How does a protein get a grip on a surface made mostly of loops, where greasy side chains and exposed backbone lie beside acidic groups that are comfortable in water? That was the problem posed by this site on a nicotinamidase from Cytophagia, and I'll take you through a series of variants of a 91-residue minibinder set against it. Every structure and every change in binding came from calculation, with nothing measured at the bench.

Here is the target: MKALLVIDIQNDFMPNGSLEVKEGDHIISKINEIMDNYDLIIGTKDWHPQNHISFASNYSNKNVGDIVNINGSNQILWPDHCVQDSHGAKFHKKLNIKKINKIIYKGTERDVDSYSGFNDNARGSSTELSKILKEKRIDKIDCVGLTTEYCVKYTALDAVNEGFSTRVIMSCTKGLSQNDIDDAVNEMRLKGVVII

And here is the starting binder, our first working design: SLPGETERERREREGRERVREVVRRAREKVKGRFPEEDVERAIDAIRGALEFLAAKFPFLQRAVARDRIKKAEAAGNEAGVEVYKAILEAL

Structure prediction before any mutation:
């Protein structure tokens, strides 16, 4: 059985959002068009508390774009985004949410970020995603959404590590930096993700 | 010895040049609308952040400009609002 993971199609990642992805809204109609090809559709949401460790605004001496070491991992500091219960954290209105069977919330704890829909960045905790996929007898996963080089990449890599046959549909992703996108695509291919 | 950081140095210089042009366009857009010292104070408050981001994280420059617009609106800083909007348009 085949699942579609619709990653972080949220208002703060849209043009003019607090952490905007250029042309990030251009993929939404394409994502909607393919939804009927899947047995299960799961959406993920960044869902941060206001005091989240990834926000530069929570550090008196740090700027957006600074890199800090958090739990042994390098972490870029972001602008405030996808704050719990805010408009910025809602799915974009054009996304066909009626077809989404389940929503996975990530990055919900103050002290750790979660780019992957499966696990936090420090690998200390997992979401319900793996359990849901296994209960529904999913063996094939297509990943779409935002961004190619962050949440899409990390989710796809974790899906491969969990044993799923994993693809990323590039025409249904957008990213922040082409060089980083190219690097992400190379890494995903090396790790067994099929790039289509 | 290796001129190893030549490409990095070039990106940083080109980034500063792009920010200088953004600032020039913003000054022109708001010219004559506010006291010059208020305009320059707003520009000085954001220029360093834009230059810091220009070489490696230019995609975050617009996020910084938007945040500064919101803060200027909350503070009643009309010159800041218009300067940061002009910067956002130029980015």
């Amino acid at each position: 059985m085949k699942a579609l993971l619709v990653i972080d199609i949220q208002n703060d990642f849209m043009p003019n959002g607090s952490l905007e992805v250029k042309e990030g809204d251009h993929i939404i109609s394409k994502i909607n068009e393919i939804m009927d090809n899947y047995d299960l559709i799961i959406g993920t949401k960044d869902w941060h508390p206001q005091n989240h460790i990834s926000f530069a605004s929570n550090y008196s001496n740090k700027n957006v774009g600074d890199i800090v070491n958090i739990n042994g991992s390098n972490q870029i500091l972001w602008p405030d985004h996808c704050v719990q219960d805010s408009h910025g954290a809602k799915f974009h209105k054009k996304l066909n949410i009626k077809k989404i069977n389940k929503i996975i919330y990530k990055g919900t704890e103050r002290d750790v970020d979660s780019y992957s829909g499966f696990n936090d960045n420090a690998r200390g905790s997992s979401t319900e995603l793996s359990k849901i996929l296994k209960e529904k007898r999913i063996d094939k996963i297509d990943c779409v959404g935002l961004t190619t080089e962050y949440c899409v990449k990390y989710t796809a890599l974790d899906a491969v590590n969990e044993g799923f046959s994993t693809r990323v549909i590039m025409s249904c992703t957008k990213g922040l930096s082409q060089n980083d996108i190219d690097d992400a695509v190379n890494e995903m291919r090396l790790k067994g993700v099929v790039i289509i | 010895s290796l001129p190893g950081e030549t490409e990095r140095e070039r990106r940083e210089r080109e980034g500063r040049e792009r920010v200088r042009e953004v600032v020039r366009r913003a000054r022109e857009k708001v010219k004559g609308r506010f006291p010059e010292e208020d305009v320059e104070r707003a520009i000085d408050a954001i220029r360093g952040a834009l230059e810091f981001l220009a070489a490696k994280f230019p995609f975050l420059q617009r996020a910084v400009a938007r945040d500064r617009i919101k803060k200027a609106e909350a503070a009643g800083n009309e010159a800041g609002v218009e300067v940061y909007k002009a910067i956002l348009e130029a980015l």

The first trial paired K56F with F59H. Binder K56, in helix 2, had no lasting partner, while F59, in helix 3, lay against target W78, L176 and S177. The variant showed far poorer predicted binding, and it could not be placed reliably on the target. A polar histidine may have suited that greasy patch badly, though the trial didn't separate the substitutions.

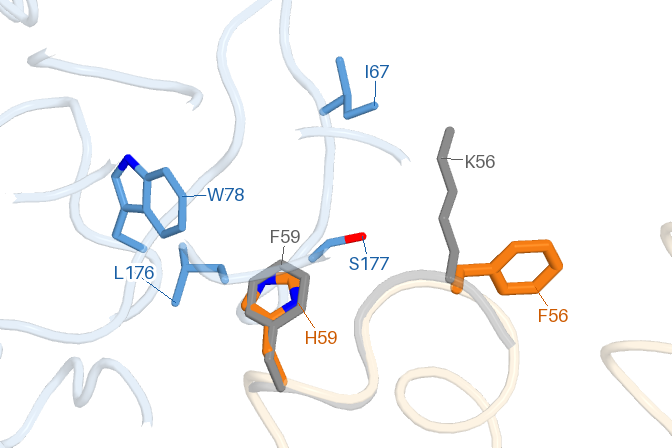
F59H and K56F laid onto the earlier pose near target I67, W78, L176 and S177, with old side chains gray, new ones orange and target residues blue. Here and below, any dashes link polar atoms that lie close in one sampled model; a bond that most other predictions lack is treated as absent in the text.

Next came R62N, at a helix 3 arginine that leaned on target E20 and formed a salt bridge with it. Carrying R62N, the binder was predicted to be weaker than the working design. No trustworthy pose emerged, but asparagine is short and neutral, so I suspect the charge pair was missed.

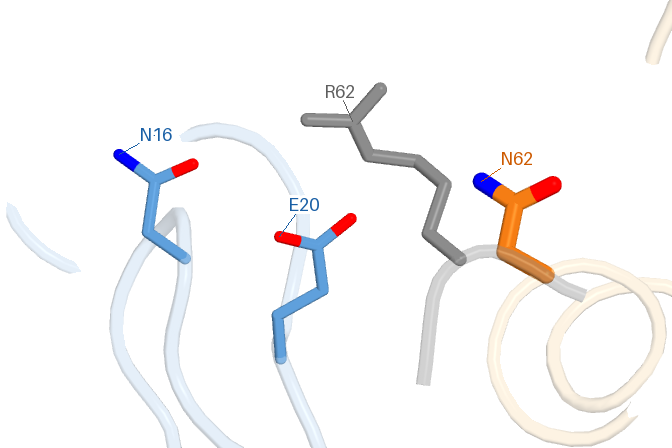
R62N on the binder, with target N16 and E20.

The third trial, L53M, changed a helix 2 leucine that rested on target G65. As a result, modelled affinity was lost. The binder's placement became uncertain; perhaps a longer, floppier side chain sat poorly against glycine, where the surface is essentially backbone.

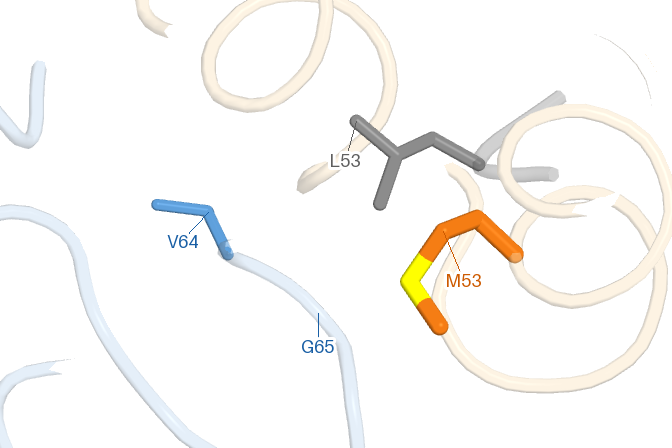
L53M beside target V64 and G65.

Trial four combined F57H, at a binder loop residue touching target I76, with R62N, at the partner of target E20. My read of the prediction: probably a loss in affinity. Again there was no dependable pose. Since R62N had already hurt by itself, I can't pin this on the histidine.

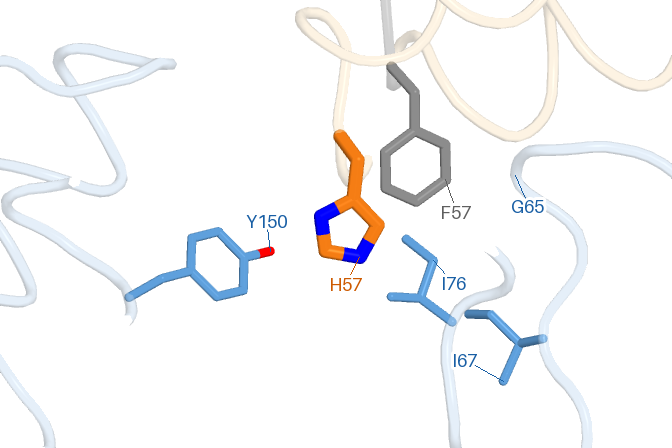
F57H among target G65, I67, I76 and Y150.

Trial five put A49T and L53V into helix 2, where A49 had no regular contact and L53 met target G65. The variant's computed affinity increased greatly, and it became the working design. The binder shifted, with T49 now on target G65 and V53 only grazing G65 and I76. In helix 1, R10 gained a salt bridge to target D183 and E14 a hydrogen bond to target N179, although E7 came near the like charge of D183. Redistributing bulk along helix 2 may have allowed this new seating, but neither substitution can claim it alone.

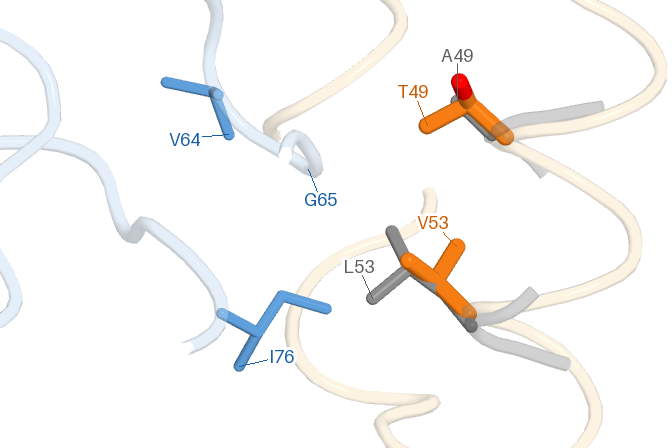
A49T and L53V near target V64, G65 and I76, with the old binder laid onto the new pose.

Then came G15I and D67S. Binder G15, in helix 1, had no stable contact; D67, in helix 3, touched target V64 and hydrogen-bonded to its backbone. This variant showed much poorer binding in the model. I15 found no partner, S67 kept the touch without the hydrogen bond, and the helix 1 links from R10 and E14 vanished. Serine may have been too short, or isoleucine may have displaced helix 1.

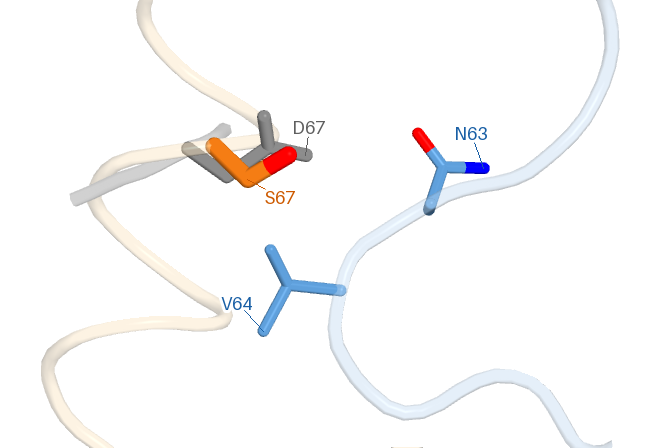
D67S next to target N63 and V64.

Trial seven, F57L, returned to the loop phenylalanine on target I76. With leucine there, the binder was expected to hold about as well as the working design, which stayed as it was. L57 reached target I76 and Y150, while binder P58 let go of Y150. Apparently this position could do without an aromatic ring.

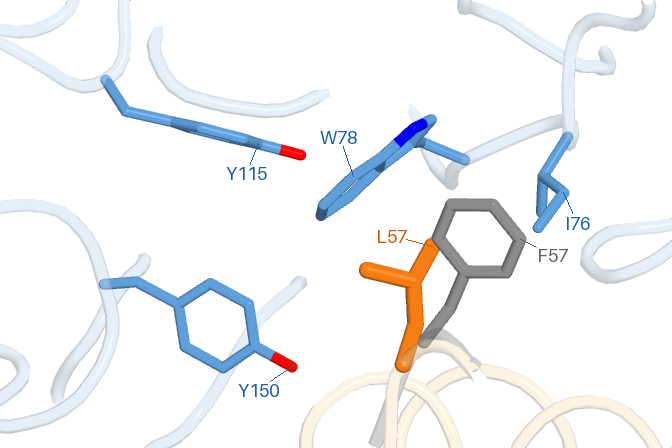
F57L with target I76, W78, Y115 and Y150.

Trial eight made K56F alone, at a lysine that by then just brushed target Y150. Predicted affinity was gained, and the substitution was carried forward. Yet F56 made no persistent contact with the target, and binder P58 came away from Y150, so the contacts don't explain the gain. It did cast suspicion on F59H in the first trial, albeit in a different background.

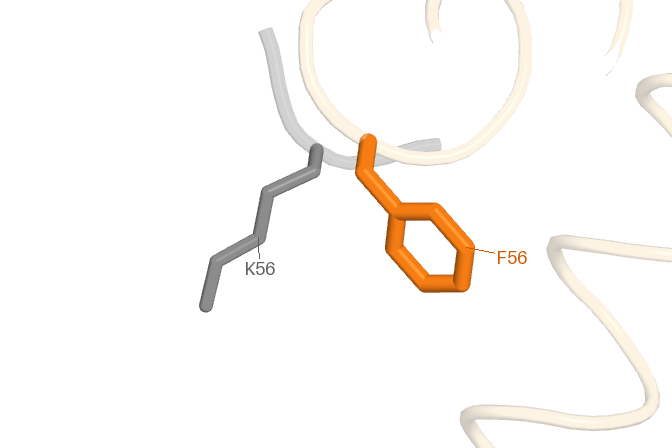
K56F on the binder, with no target residue near enough to draw.

Trial nine took R62K and D67N together, changing the binder's salt bridge partner for target E20 and its hydrogen bond partner for the backbone of target V64. I read the calculation as a probable loss in affinity. Binder K62 kept the salt bridge but no longer nestled against E20. N67 kept the backbone bond and added contact with target N63, against which binder K71 stopped packing. Charge alone may not replace arginine's broad, flat tip, though either substitution could have been responsible.

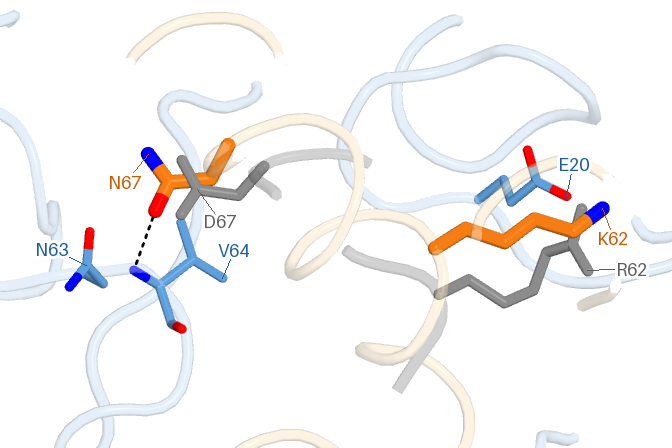
D67N and R62K facing target E20, N63 and V64.

Further along helix 3 was K71L. That lysine lay against target N63 and hydrogen-bonded both to it and to the backbone of target K62. The variant's modelled affinity was maintained, and the working design kept its lysine. L71 still covered N63 and binder P58 regained target Y150, while binder D67 lost its backbone bond and R68 its packing on N63. The lysine's hydrogen bonds were perhaps worth little in competition with water.

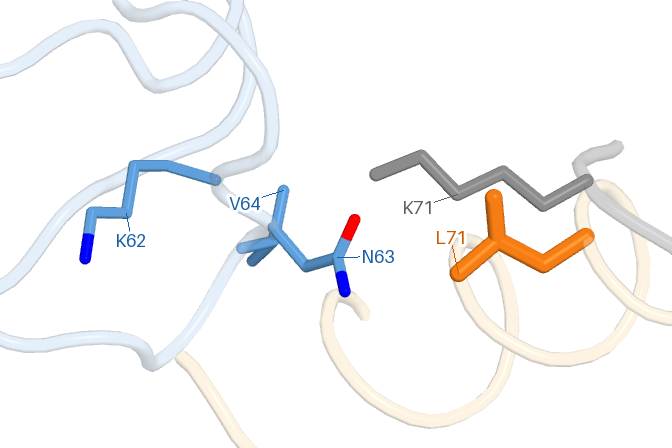
K71L alongside target K62, N63 and V64.

Trial eleven replaced two phenylalanines through F57V and F59L. The first had touched target I76, and the second target L19, W78 and L176. The variant showed better predicted binding and became the working design. V57 now met W78, and L59 kept all of its predecessor's partners. Smaller aliphatic groups plausibly fitted more easily around the target's tryptophan, though the credit belongs to the pair.

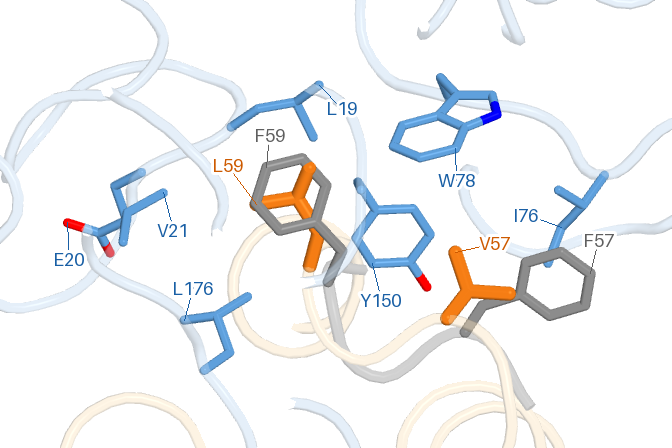
F57V and F59L amid target residues including L19, I76, W78 and L176.

Next door, L60W changed a helix 3 leucine seated on target I76 and W78. Carrying it, the binder was computed to be far weaker than the working design. No convincing pose was found, so I can only infer that the big, rigid indole lacked room where leucine had fitted.

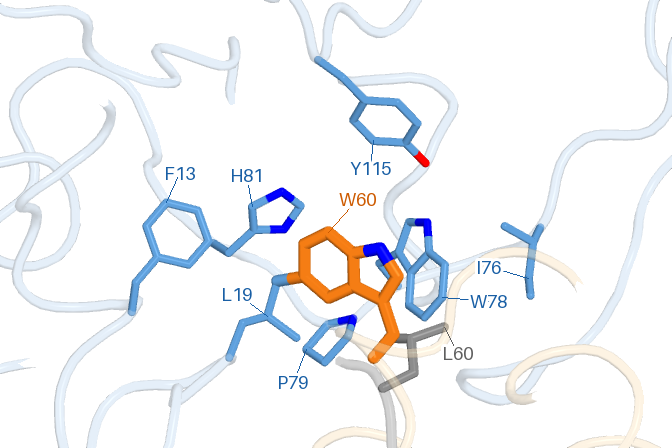
L60W with nearby target residues including L19, I76, W78 and P79.

Trial thirteen joined T49M, at the threonine on target G65, with R66H, at a helix 3 arginine salt-bridged to target E20. As a result, predicted affinity fell. M49 still met G65, H66 offered E20 a hydrogen bond in place of the salt bridge, and binder R68 lost its bond to the backbone of target V64. A mostly neutral histidine was probably a poorer match for the acid, but methionine's length may also have mattered.

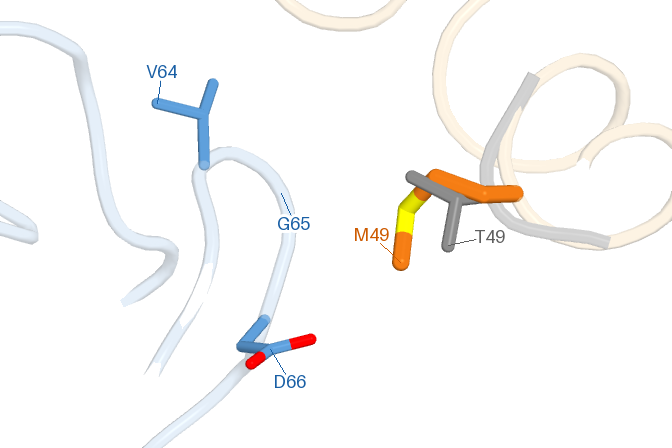
T49M against target V64, G65 and D66.

Trial fourteen made L59F and R68L. Binder L59 sat among target L19, W78 and L176, while R68 lay on target N63 and bonded to the backbone of target V64. My read of the model: probably a large loss in affinity. F59 added target Y150 to its contacts, but L68 scarcely reached N63, binder K71 stopped packing there, and the R10 and E14 links disappeared. The ring may have nudged the binder out of position, and a leucine side chain cannot donate arginine's hydrogen bond.

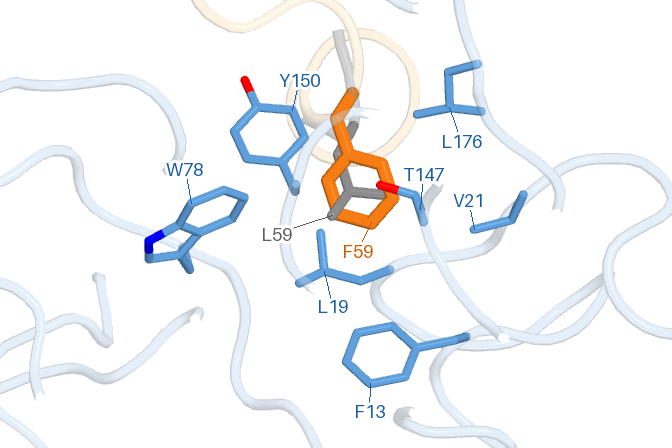
L59F surrounded by target residues including L19, W78, Y150 and L176.

Then came F52W and V64A. Binder F52, in helix 2, spanned target I67 and I76, and binder V64, in helix 3, met the target's own V64. The variant's expected affinity decreased. W52 held only I67, and A64 hardly reached the target valine. The binder also lost R10's salt bridge, R68's backbone bond and K71's packing. Both replacements were hydrophobic, so I'd suspect a mismatch of shape.

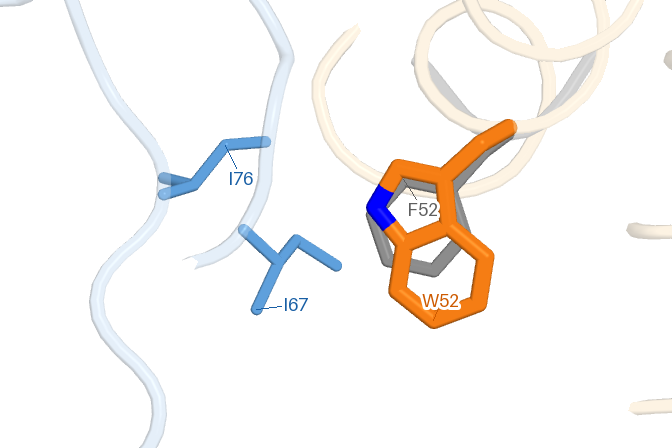
F52W beside target I67 and I76.

Trial sixteen combined R62N, at the arginine paired with target E20, and A63W, at a helix 3 alanine touching target P79. The variant showed far poorer computed binding. W63 spread over target S18, L19 and P79, and binder P58 picked up target D180. However, N62 had no steady partner, R66 lost its salt bridge to E20, and binder E14 and R68 lost their hydrogen bonds. Beyond the cost seen earlier for R62N, the tryptophan may have wedged the surfaces apart.

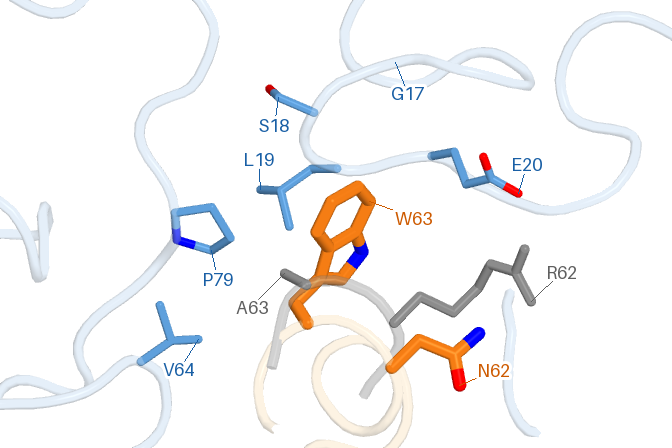
A63W and R62N near target residues including S18, L19, E20 and P79.

The best design overall was therefore the one from trial eleven, carrying A49T, L53V, K56F, F57V and F59L. It was predicted to bind far better than the start, with a confidently modelled interface.

Here is its sequence: SLPGETERERREREGRERVREVVRRAREKVKGRFPEEDVERAIDAIRGTLEFVAAFVPLLQRAVARDRIKKAEAAGNEAGVEVYKAILEAL

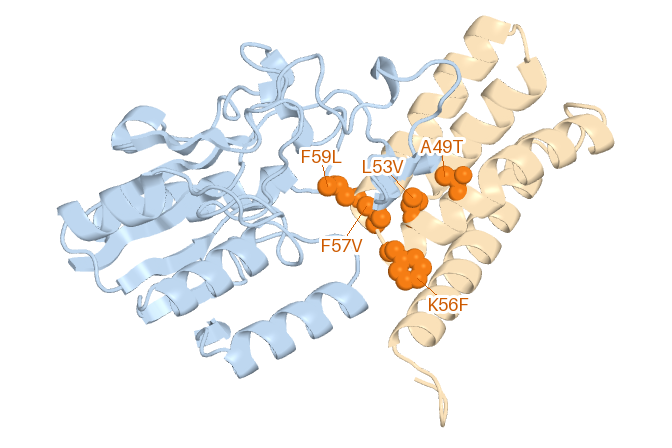
The whole final complex, with the target pale blue, the binder pale orange and side chains that differ from the start as orange spheres.

So what did this target want? The predictions favored a hydrophobic center of modest side chains: binder V57, L59 and L60 around target W78, A63 on target P79, and V64 on the target's valine, flanked by F52 across target I67 and I76. Near target G65 they preferred the compact pairing of binder T49 and V53. They also favored phenylalanine at binder position 56, for no reason visible at the interface.

Around that center, they favored arginines at binder positions 62 and 66 for target E20, and binder D67 and R68 bonding to the backbone of target V64, while position 71 was more forgiving. Helix 1 completed the modelled interface, with R10 and R11 facing target D183, R11 also reaching D180, and E14 bonding to target N179. What they argued against, often on the evidence of paired substitutions, was tryptophan at binder positions 52, 60 or 63, methionine beside target G65, histidine in the greasy center, and giving up either arginine at target E20.